# Reading an Acidic Patch: A Nanobody Interface Worked Residue by Residue

## Asp37 and its surroundings

The residue that gives this site its character is Asp37, an exposed acid on the target. Another acid, Asp39, lies close by in sequence, and two bases, Arg40 and Arg71, also belong to the site. Beside these charges is a less polar surface that includes Cys33, Gly34 and Tyr70. A binder must therefore satisfy charge and cover apolar surface at once.

The target is a PadR-family transcriptional regulator from Pseudomonadota, and the sequence shown may be only one of its domains. The binder is a nanobody, which meets its target through three loops, CDR1, CDR2 and CDR3. Both chains are numbered sequentially from their first residue. Every structure and every shift in binding described here was computed, not measured.

Target sequence: MDYSVDADMSPPLIECLGGVETVGDALSLIAACGEHDTDRVLLQASALPPSFFELSTGFAGEFIQKLVNYRLRVAGVFPPDRAYPERFREYLLEARRGPQFRAFVQRPDALVWLGSV

Starting nanobody: QVQLQESGGGLVQAGGSLRLSCAASGRTFSIRRIGWFRQAPGKEREFVATVNWIFGRTVYADFVKGRFTLSRDNAKNMVYLQMNSLKPEDTAVYYCGAALSLNGRYNEENYDYWGQGTQVTVSS

The two are predicted to dock like this:
């Protein structure tokens, strides 16, 4: 699991940069949140395995559910210059308004939401 | 929507111990932190210790580090402050506060709900 901490944000930001292989790897992000006294997580699309983008695997649903069960606010950044399966693109449309997990096209917009009250 | 009730205060000799309790009720799932603050006569309310409600990480003010221990029992919606090696300068009204967000530092203005306080008096 590869993540960074932005301690200058309030609360601090945990940004997942890579190394997600299993649904259980959500526990590493949860542990990082506990260690850094934060509930704010950013997921880069490049950090997520192919199975995340194939909804029929159940990976995305289970991975995100583990994070939100710990009351984390989770943003995912999914740039439009990458091809996503059609069902995943449909999922992203609904996720753009999610209260605990929210999908963004650009990182700056995700950071605004993660930094809001 | 969150109510807090302190208990466990009293009179104790210097070097003694007390255990304060903070009972939370109402919309307790909204709580992100529970903290203890204290206020001596004529002084501002000052931070003592806080705990992250979900993860249990604790932070202590420098002046009480090593003497006080904060713990929680989420099943009972309780937070406890074990105060050991008490000194006369620890004499104050102790308040528990609840924060609904992790935004900001451990200052009084970042806690949203407060109990009525419990008096701690340490005699020499």
């Amino acid at each position: 699991m590869d993540y960074s901490v932005d301690a200058d944000m309030s609360p601090p930001l945990i940004e997942c940069l890579g190394g997600v292989e299993t649904v259980g790897d959500a526990l590493s992000l949860i542990a990082a949140c506990g260690e850094h006294d934060t509930d704010r997580v950013l997921l880069q699309a490049s950090a997520l395995p192919p199975s995340f983008f194939e909804l029929s695997t159940g990976f995305a649903g289970e991975f995100i559910q583990k994070l939100v069960n710990y009351r984390l606010r989770v943003a995912g950044v999914f740039p439009p210059d990458r091809a996503y399966p059609e069902r995943f693109r449909e999922y992203l449309l609904e996720a753009r308004r999610g209260p605990q997990f929210r999908a963004f096209v650009q990182r700056p917009d995700a950071l605004v939401w993660l930094g809001s009250v | 929507q969150v109510q807090l009730q302190e208990s466990g205060g009293g009179l104790v000799q210097a070097g003694g111990s007390l255990r304060l309790s903070c009972a939370a009720s109402g919309r307790t799932f909204s709580i992100r932190r529970i903290g203890w603050f204290r206020q001596a006569p004529g002084k501002e309310r000052e931070f003592v210790a806080t705990v992250n409600w979900i993860f249990g990480r604790t932070v202590y003010a420098d002046f009480v580090k090593g003497r006080f221990t904060l713990s929680r029992d989420n099943a009972k919606n309780m937070v406890y402050l074990q105060m050991n090696s008490l000194k006369p300068e620890d004499t104050a009204v102790y308040y528990c506060g609840a924060a609904l967000s992790l935004n900001g530092r451990y200052n009084e203005e970042n806690y949203d709900y407060w109990g009525q306080g419990t008096q701690v008096t340490v005699s020499s």

In the starting model, the binder's Arg33 (CDR1) formed a salt bridge with Asp37, while Asn52 (CDR2) and Tyr106 (CDR3) hydrogen-bonded to the same acid. Arg32 paired with Asp39, although it also lay near the like-charged Arg71. Phe55 covered the apolar surface, and Leu102 packed against Pro11, Thr38 and Asp39. This was the first working design.

## The CDR3 tip

The first variant joined Phe29→Tyr in CDR1 to Asn103→Phe in CDR3. In terms of binding, the pair was predicted to be neither a gain nor a loss relative to the working design, which stayed as it was. Residue 29 kept its backbone hydrogen bond to the target's Arg71. At 103, a hydrogen bond to Arg40 gave way to packing against Ser10, Pro11 and the Gly115–Val117 stretch. Perhaps the new apolar contact roughly repaid the lost polar one.

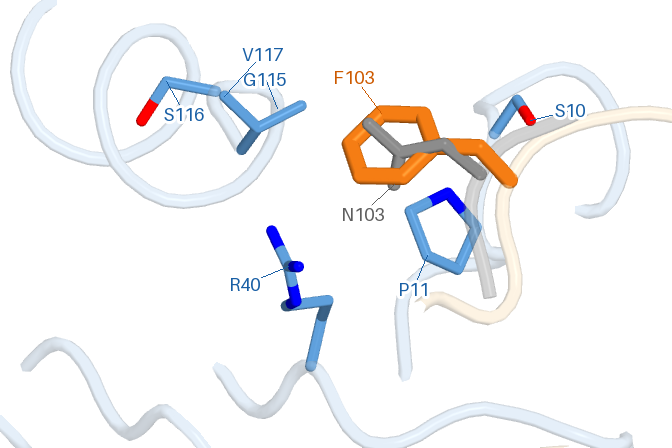
Close-up of Asn103→Phe, with the old side chain in gray, the new one in orange, and the target's Ser10, Pro11, Arg40, Gly115, Ser116 and Val117 in blue. In every panel, a dashed line is a polar contact in that particular model; the text goes by what most predictions agree on, which may be fewer bonds.

The next variant was Tyr106→Gly, also in CDR3. Introduced into the working design, it produced a gain in predicted binding to the target and was carried forward. Tyr106 had hydrogen-bonded to Asp37; Gly106 had no lasting contact. Nearby, however, the binder's Arg105 now formed a salt bridge with Asp37, and Asn103 exchanged Arg40 for the backbone of Ser10. A plausible reading is that removing the bulky ring made room for a charged partner to Asp37.

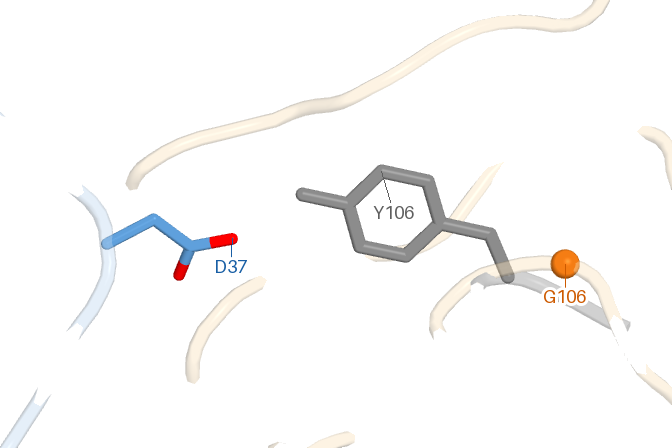
Close-up of Tyr106→Gly beside the target's Asp37.

## The polar centre: Asp37 and Asp39

Attention moved to CDR2, where Asn52 hydrogen-bonded to Asp37. The variant scored was Asn52→Lys, and the predicted verdict was a large loss, so asparagine stayed. The model could not place this complex with confidence, leaving no new contacts to interpret. Opposite charges attract, so charge alone would have favored lysine beside an aspartate; the longer side chain may simply have suited the space poorly.

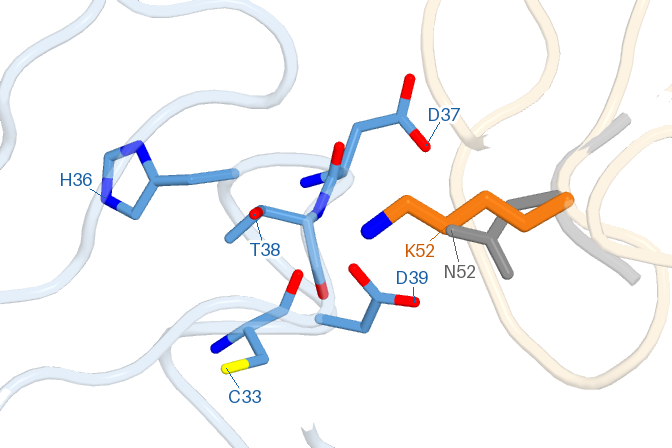
Close-up of Asn52→Lys, laid onto the earlier design's pose, with the target's Cys33, His36, Asp37, Thr38 and Asp39.

The same position was then given an acid, Asn52→Glu. Its predicted affinity showed a steep decline from the working design, which was again retained. The placement was too uncertain to show what replaced the hydrogen bond to Asp37. Glutamate is larger than asparagine, as lysine is, and it would also bring a second negative charge toward Asp37, a likely source of repulsion.

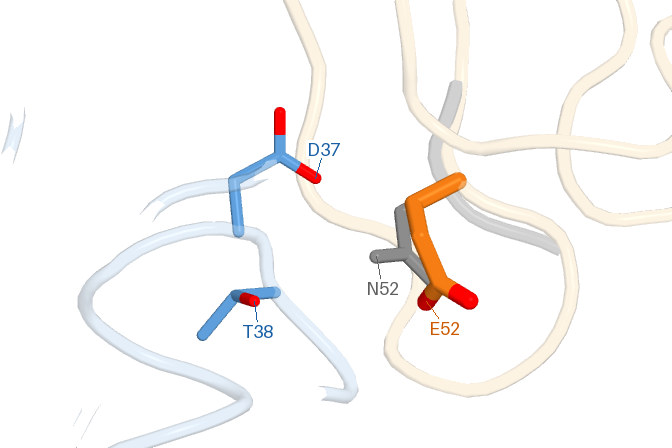
Close-up of Asn52→Glu, laid onto the earlier design's pose, with the target's Asp37 and Thr38.

In CDR1, the variant was Arg32→Asn. The model's output was severely impaired binding to the target, and Arg32 was kept. That arginine had formed a salt bridge with Asp39 and packed on Arg71 despite their like charges. Asparagine is neutral and cannot form the salt bridge, which probably contributed to the predicted loss, although the new complex was not modelled confidently enough to confirm it.

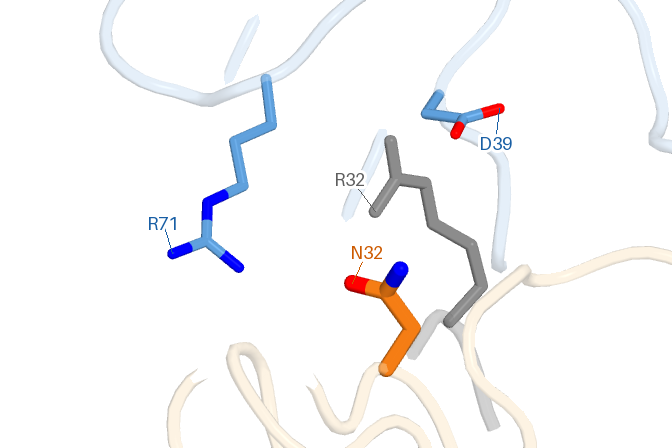
Close-up of Arg32→Asn with the target's Asp39 and Arg71.

## The CDR2 face: Cys33, Gly34 and Tyr70

Two CDR2 substitutions came together next, Phe55→Leu + Arg57→Lys. On this matter, binding was predicted to improve, and both entered the working design. Leu55 covered less than Phe55 had: it kept Cys33 and Gly34 but gave up Ile30, Tyr70 and Leu72. Lys57 still packed on Asp37 but lost a side-chain hydrogen bond to the backbone of Glu35. The contacts alone do not explain the gain, nor can it be assigned to either substitution.

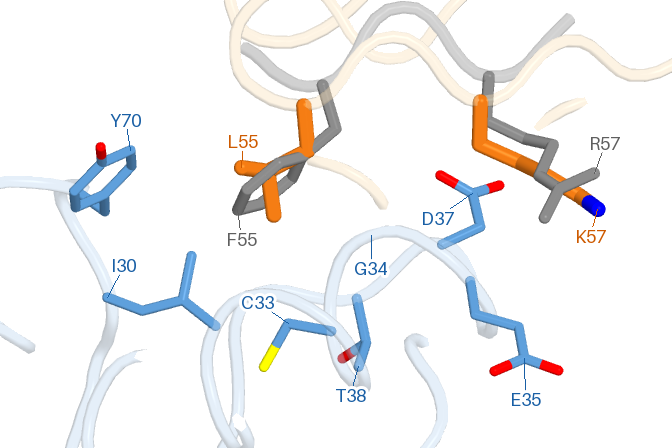
Close-up of Phe55→Leu and Arg57→Lys with the target's Ile30, Cys33, Gly34, Glu35, Asp37, Thr38 and Tyr70.

The following variant paired Lys57→Tyr with Asn103→Phe. In terms of binding, it was predicted to be a long step backward from the working design, so neither change was kept. Lys57 had packed on Asp37, while Asn103 by now made only slight contact around Ser10, Pro11 and Arg40. No dependable arrangement emerged for the new pair. Tyrosine does remove a positive charge near Asp37, a possible cause, but the two effects cannot be separated.

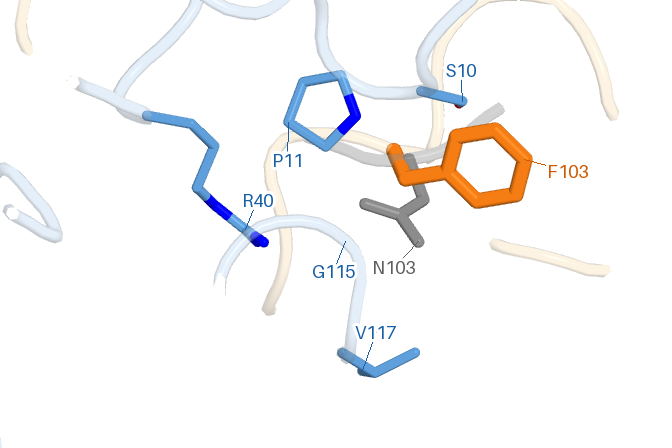
Close-up of Asn103→Phe, laid onto the earlier design's pose, with the target's Ser10, Pro11, Arg40, Gly115 and Val117.

## Across all three loops

One variant touched every loop: Phe29→Tyr + Asn52→Gly + Gly104→Leu. Introduced into the working design, it produced a large loss in predicted binding and was set aside. Before the change, Phe29 held Arg71 through its backbone and packed on it, Asn52 hydrogen-bonded to Asp37, and Gly104 used its backbone to reach Ser10. The new interface could not be read reliably. Glycine has no side chain with which to replace asparagine's hydrogen bond, a likely part of the cost.

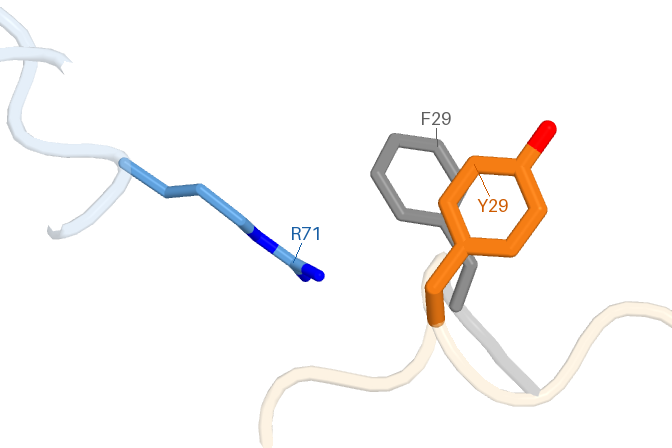
Close-up of Phe29→Tyr, laid onto the earlier design's pose, with the target's Arg71.

Next scored was a CDR2 pair, Ile54→Met + Leu55→Ile. The predicted verdict was a large loss, and the original residues stayed. Ile54 had only grazed Tyr70 and Arg71, whereas Leu55 packed on Cys33 and Gly34. All four side chains are apolar, so polarity cannot account for the result; shape might, but the model gave no trustworthy placement from which to judge.

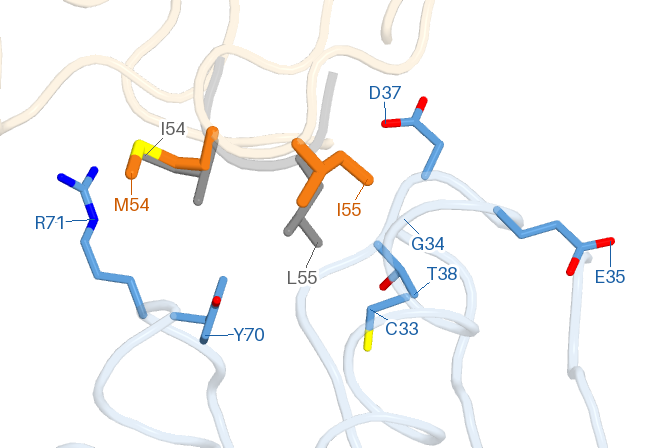
Close-up of Leu55→Ile and Ile54→Met, laid onto the earlier design's pose, with the target's Cys33, Gly34, Glu35, Asp37, Thr38, Tyr70 and Arg71.

Three substitutions followed together: Arg32→Lys + Ile54→Ala + Leu102→Val. Their predicted affinity was a steep decline from the working design, and none was adopted. Arg32 had paired with Asp39, Ile54 had lightly touched Tyr70 and Arg71, and Leu102 had packed on Pro11, Thr38 and Asp39. Lysine keeps the positive charge, but alanine and valine offer less apolar surface, which may have mattered. With the new pose unsettled, blame cannot be divided.

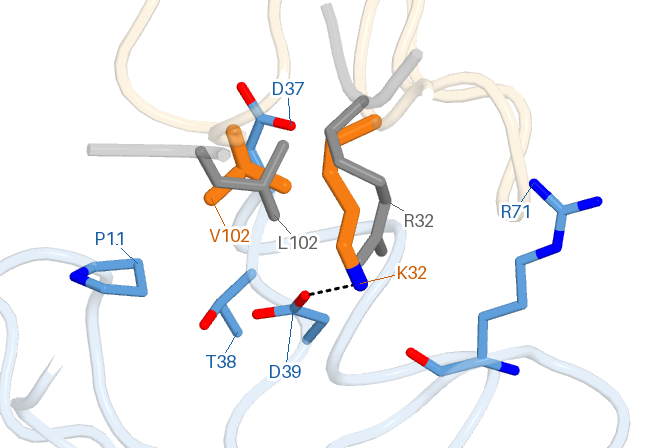
Close-up of Leu102→Val and Arg32→Lys with the target's Pro11, Asp37, Thr38, Asp39 and Arg71.

## Around Arg71 and the loop edges

Position 54 was then varied alone, as Ile54→Tyr. The model's output was impaired binding to the target, by a plain margin, and isoleucine remained. Yet Tyr54 appeared to do more than Ile54: it hydrogen-bonded to Arg71 and packed on it, where isoleucine had made only light contact with Tyr70 and Arg71. The contacts shown do not explain the decline. Visible contacts are not a full account of predicted binding.

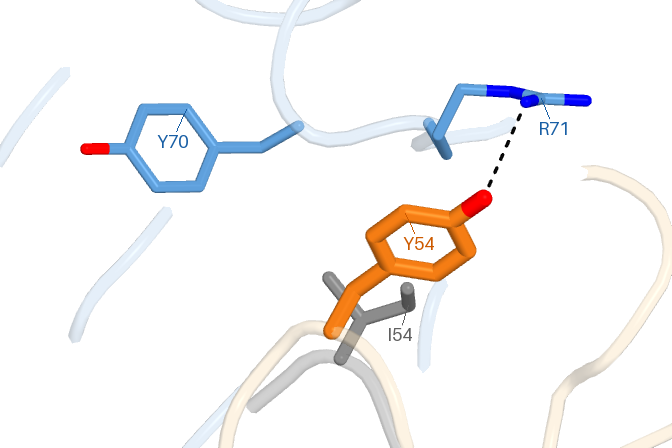
Close-up of Ile54→Tyr with the target's Tyr70 and Arg71.

The next variant combined Ser30→Arg in CDR1 with Asn103→Tyr + Arg105→Asp in CDR3. On this combination, binding was predicted to suffer badly, and the working design was unchanged. Ser30 had brushed Arg71, Asn103 had made slight contacts, and Arg105 had formed a salt bridge with Asp37. The new complex remained unresolved. Two of the changes set like charges near each other, arginine by Arg71 and aspartate by Asp37, so repulsion is a reasonable inference.

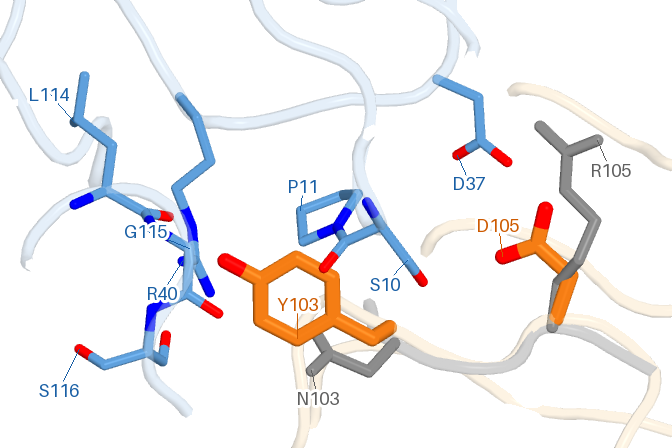
Close-up of Asn103→Tyr and Arg105→Asp, laid onto the earlier design's pose, with the target's Ser10, Pro11, Asp37, Arg40, Leu114, Gly115 and Ser116.

Another combination was Phe29→Tyr + Ile31→Thr + Leu55→Lys. In terms of binding, it was predicted to be a large step backward from the working design, and it was not carried forward. Phe29 had contacted Arg71, Ile31 had no lasting contact, and Leu55 had packed on Cys33 and Gly34. Lysine would place a charge against that apolar contact, a plausible penalty, though the uncertain model cannot isolate it.

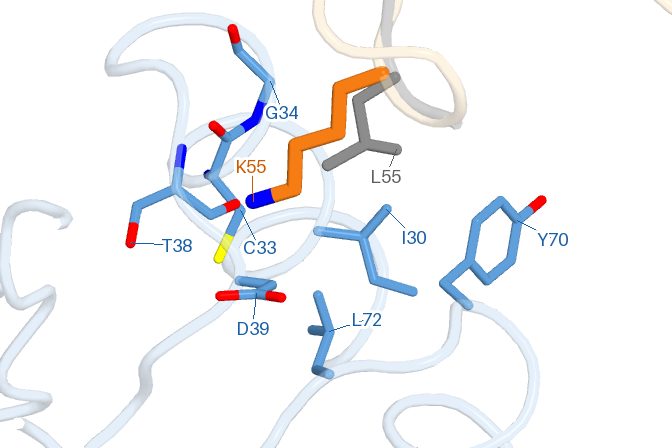
Close-up of Leu55→Lys, laid onto the earlier design's pose, with the target's Ile30, Cys33, Gly34, Thr38, Asp39, Tyr70 and Leu72.

At the edge of CDR2, the variant was Val59→Leu. Introduced into the working design, it produced no net change in predicted binding, so valine stayed. Val59 had only skimmed Asp37, and Leu59 lost even that. Elsewhere, Arg105 gained a hydrogen bond to the backbone of His36. Exchanging one apolar side chain for another at so marginal a contact would be expected to matter little.

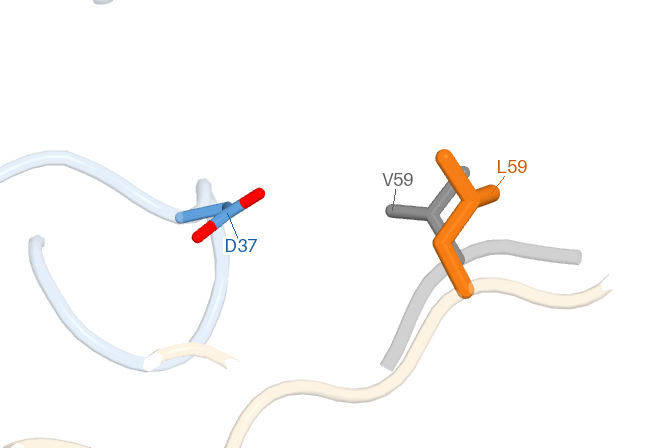
Close-up of Val59→Leu with the target's Asp37.

## Ser10, the apolar face and CDR3

The variant scored next was Ser30→Asp + Asn103→Gln. The predicted verdict was a gain, and both substitutions joined the working design. Asp30 touched Arg71 as lightly as Ser30 had, though now with an opposite charge. Gln103 hydrogen-bonded through its side chain to the backbone of Ser10 and packed on Ser10 and Pro11, while Leu55 also came to rest on Tyr70. The longer polar side chain at 103 may have helped, but the pair was not separated.

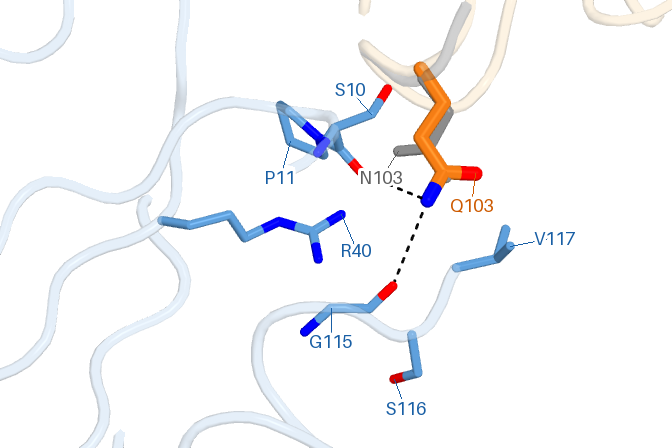
Close-up of Asn103→Gln with the target's Ser10, Pro11, Arg40, Gly115, Ser116 and Val117.

Leu55 was then replaced on its own, as Leu55→Tyr. Its predicted affinity was a steep decline from the working design, and leucine was retained. Leu55 had packed on Cys33, Gly34 and Tyr70; no convincing pose showed what tyrosine would do instead. Tyrosine is bulkier and carries a polar hydroxyl, either of which might suit this apolar contact poorly.

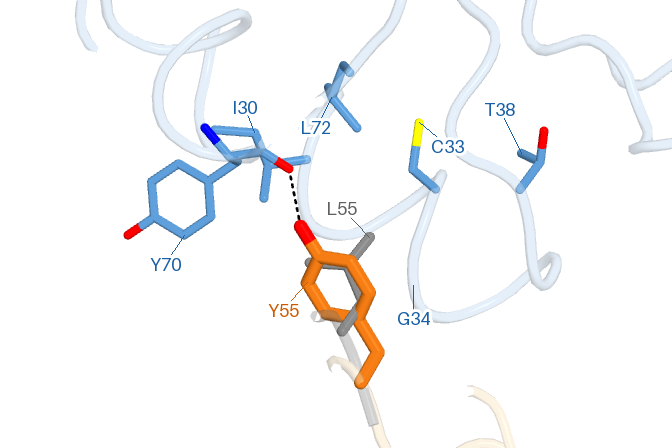
Close-up of Leu55→Tyr with the target's Ile30, Cys33, Gly34, Thr38, Tyr70 and Leu72.

Three CDR3 substitutions came next: Gly104→Thr + Arg105→Pro + Asp112→Asn. The model's output was improved binding to the target, and all three were carried forward. Thr104 grazed Ser10 much as Gly104 had, and residue 112 made no lasting contact before or after. Pro105 gave up Arg105's salt bridge with Asp37 for a slight touch. These contacts do not explain the gain, and no single substitution can claim it.

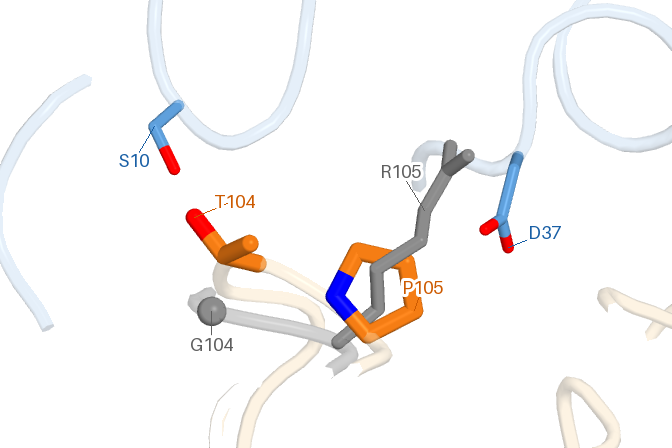
Close-up of Arg105→Pro and Gly104→Thr with the target's Ser10 and Asp37.

## The finished complex

This last working design was the best overall, with predicted binding far stronger than that of the starting nanobody. Its modelled interface was confident. Arg33 and Asn52 still engaged Asp37, Arg32 still paired with Asp39, and Gln103 now hydrogen-bonded to both the backbone and the side chain of Ser10.

Final nanobody: QVQLQESGGGLVQAGGSLRLSCAASGRTFDIRRIGWFRQAPGKEREFVATVNWILGKTVYADFVKGRFTLSRDNAKNMVYLQMNSLKPEDTAVYYCGAALSLQTPGNEENYNYWGQGTQVTVSS

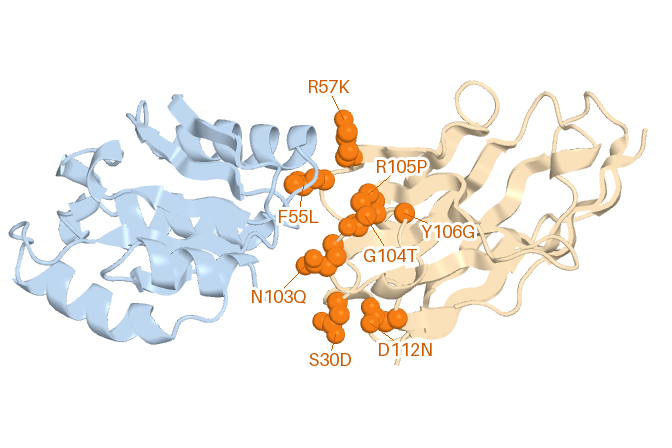
The whole final complex, with the target in pale blue, the binder in pale orange, and the side chains that differ from the start as orange spheres.

## What this target wants from a binder

The predictions favor a polar, well-fitted centre. Asn52 suits Asp37: lysine and glutamate each fared far worse alone, and glycine did so in company. Arg32 should be kept for Asp39, since asparagine alone was strongly disfavored; lysine failed only within a triple change, so its own effect is unknown. Arg33 also holds Asp37, but it was never varied.

Against Cys33, Gly34 and Tyr70, the predictions favor leucine at 55. Tyrosine alone was far worse; isoleucine and lysine failed only in combinations. Phenylalanine served in the starting design, and its replacement by leucine improved matters only alongside Arg57→Lys. At 54, isoleucine is preferred to tyrosine, even though tyrosine made more visible contact. Leu102 offers a useful apolar contact with Pro11 and Thr38, but its replacement was never tested alone.

In CDR3, glycine at 106 is favored over tyrosine. Glutamine at 103 suits Ser10, with the caution that it arrived beside Ser30→Asp. An arginine at 105 is not indispensable, because proline replaced it within a successful trio. What to avoid, on this evidence, is a poorly sized or acidic side chain at 52, loss of the positive charge at 32, and a bulky polar ring at 55. More broadly, an added contact should not be mistaken for a predicted gain.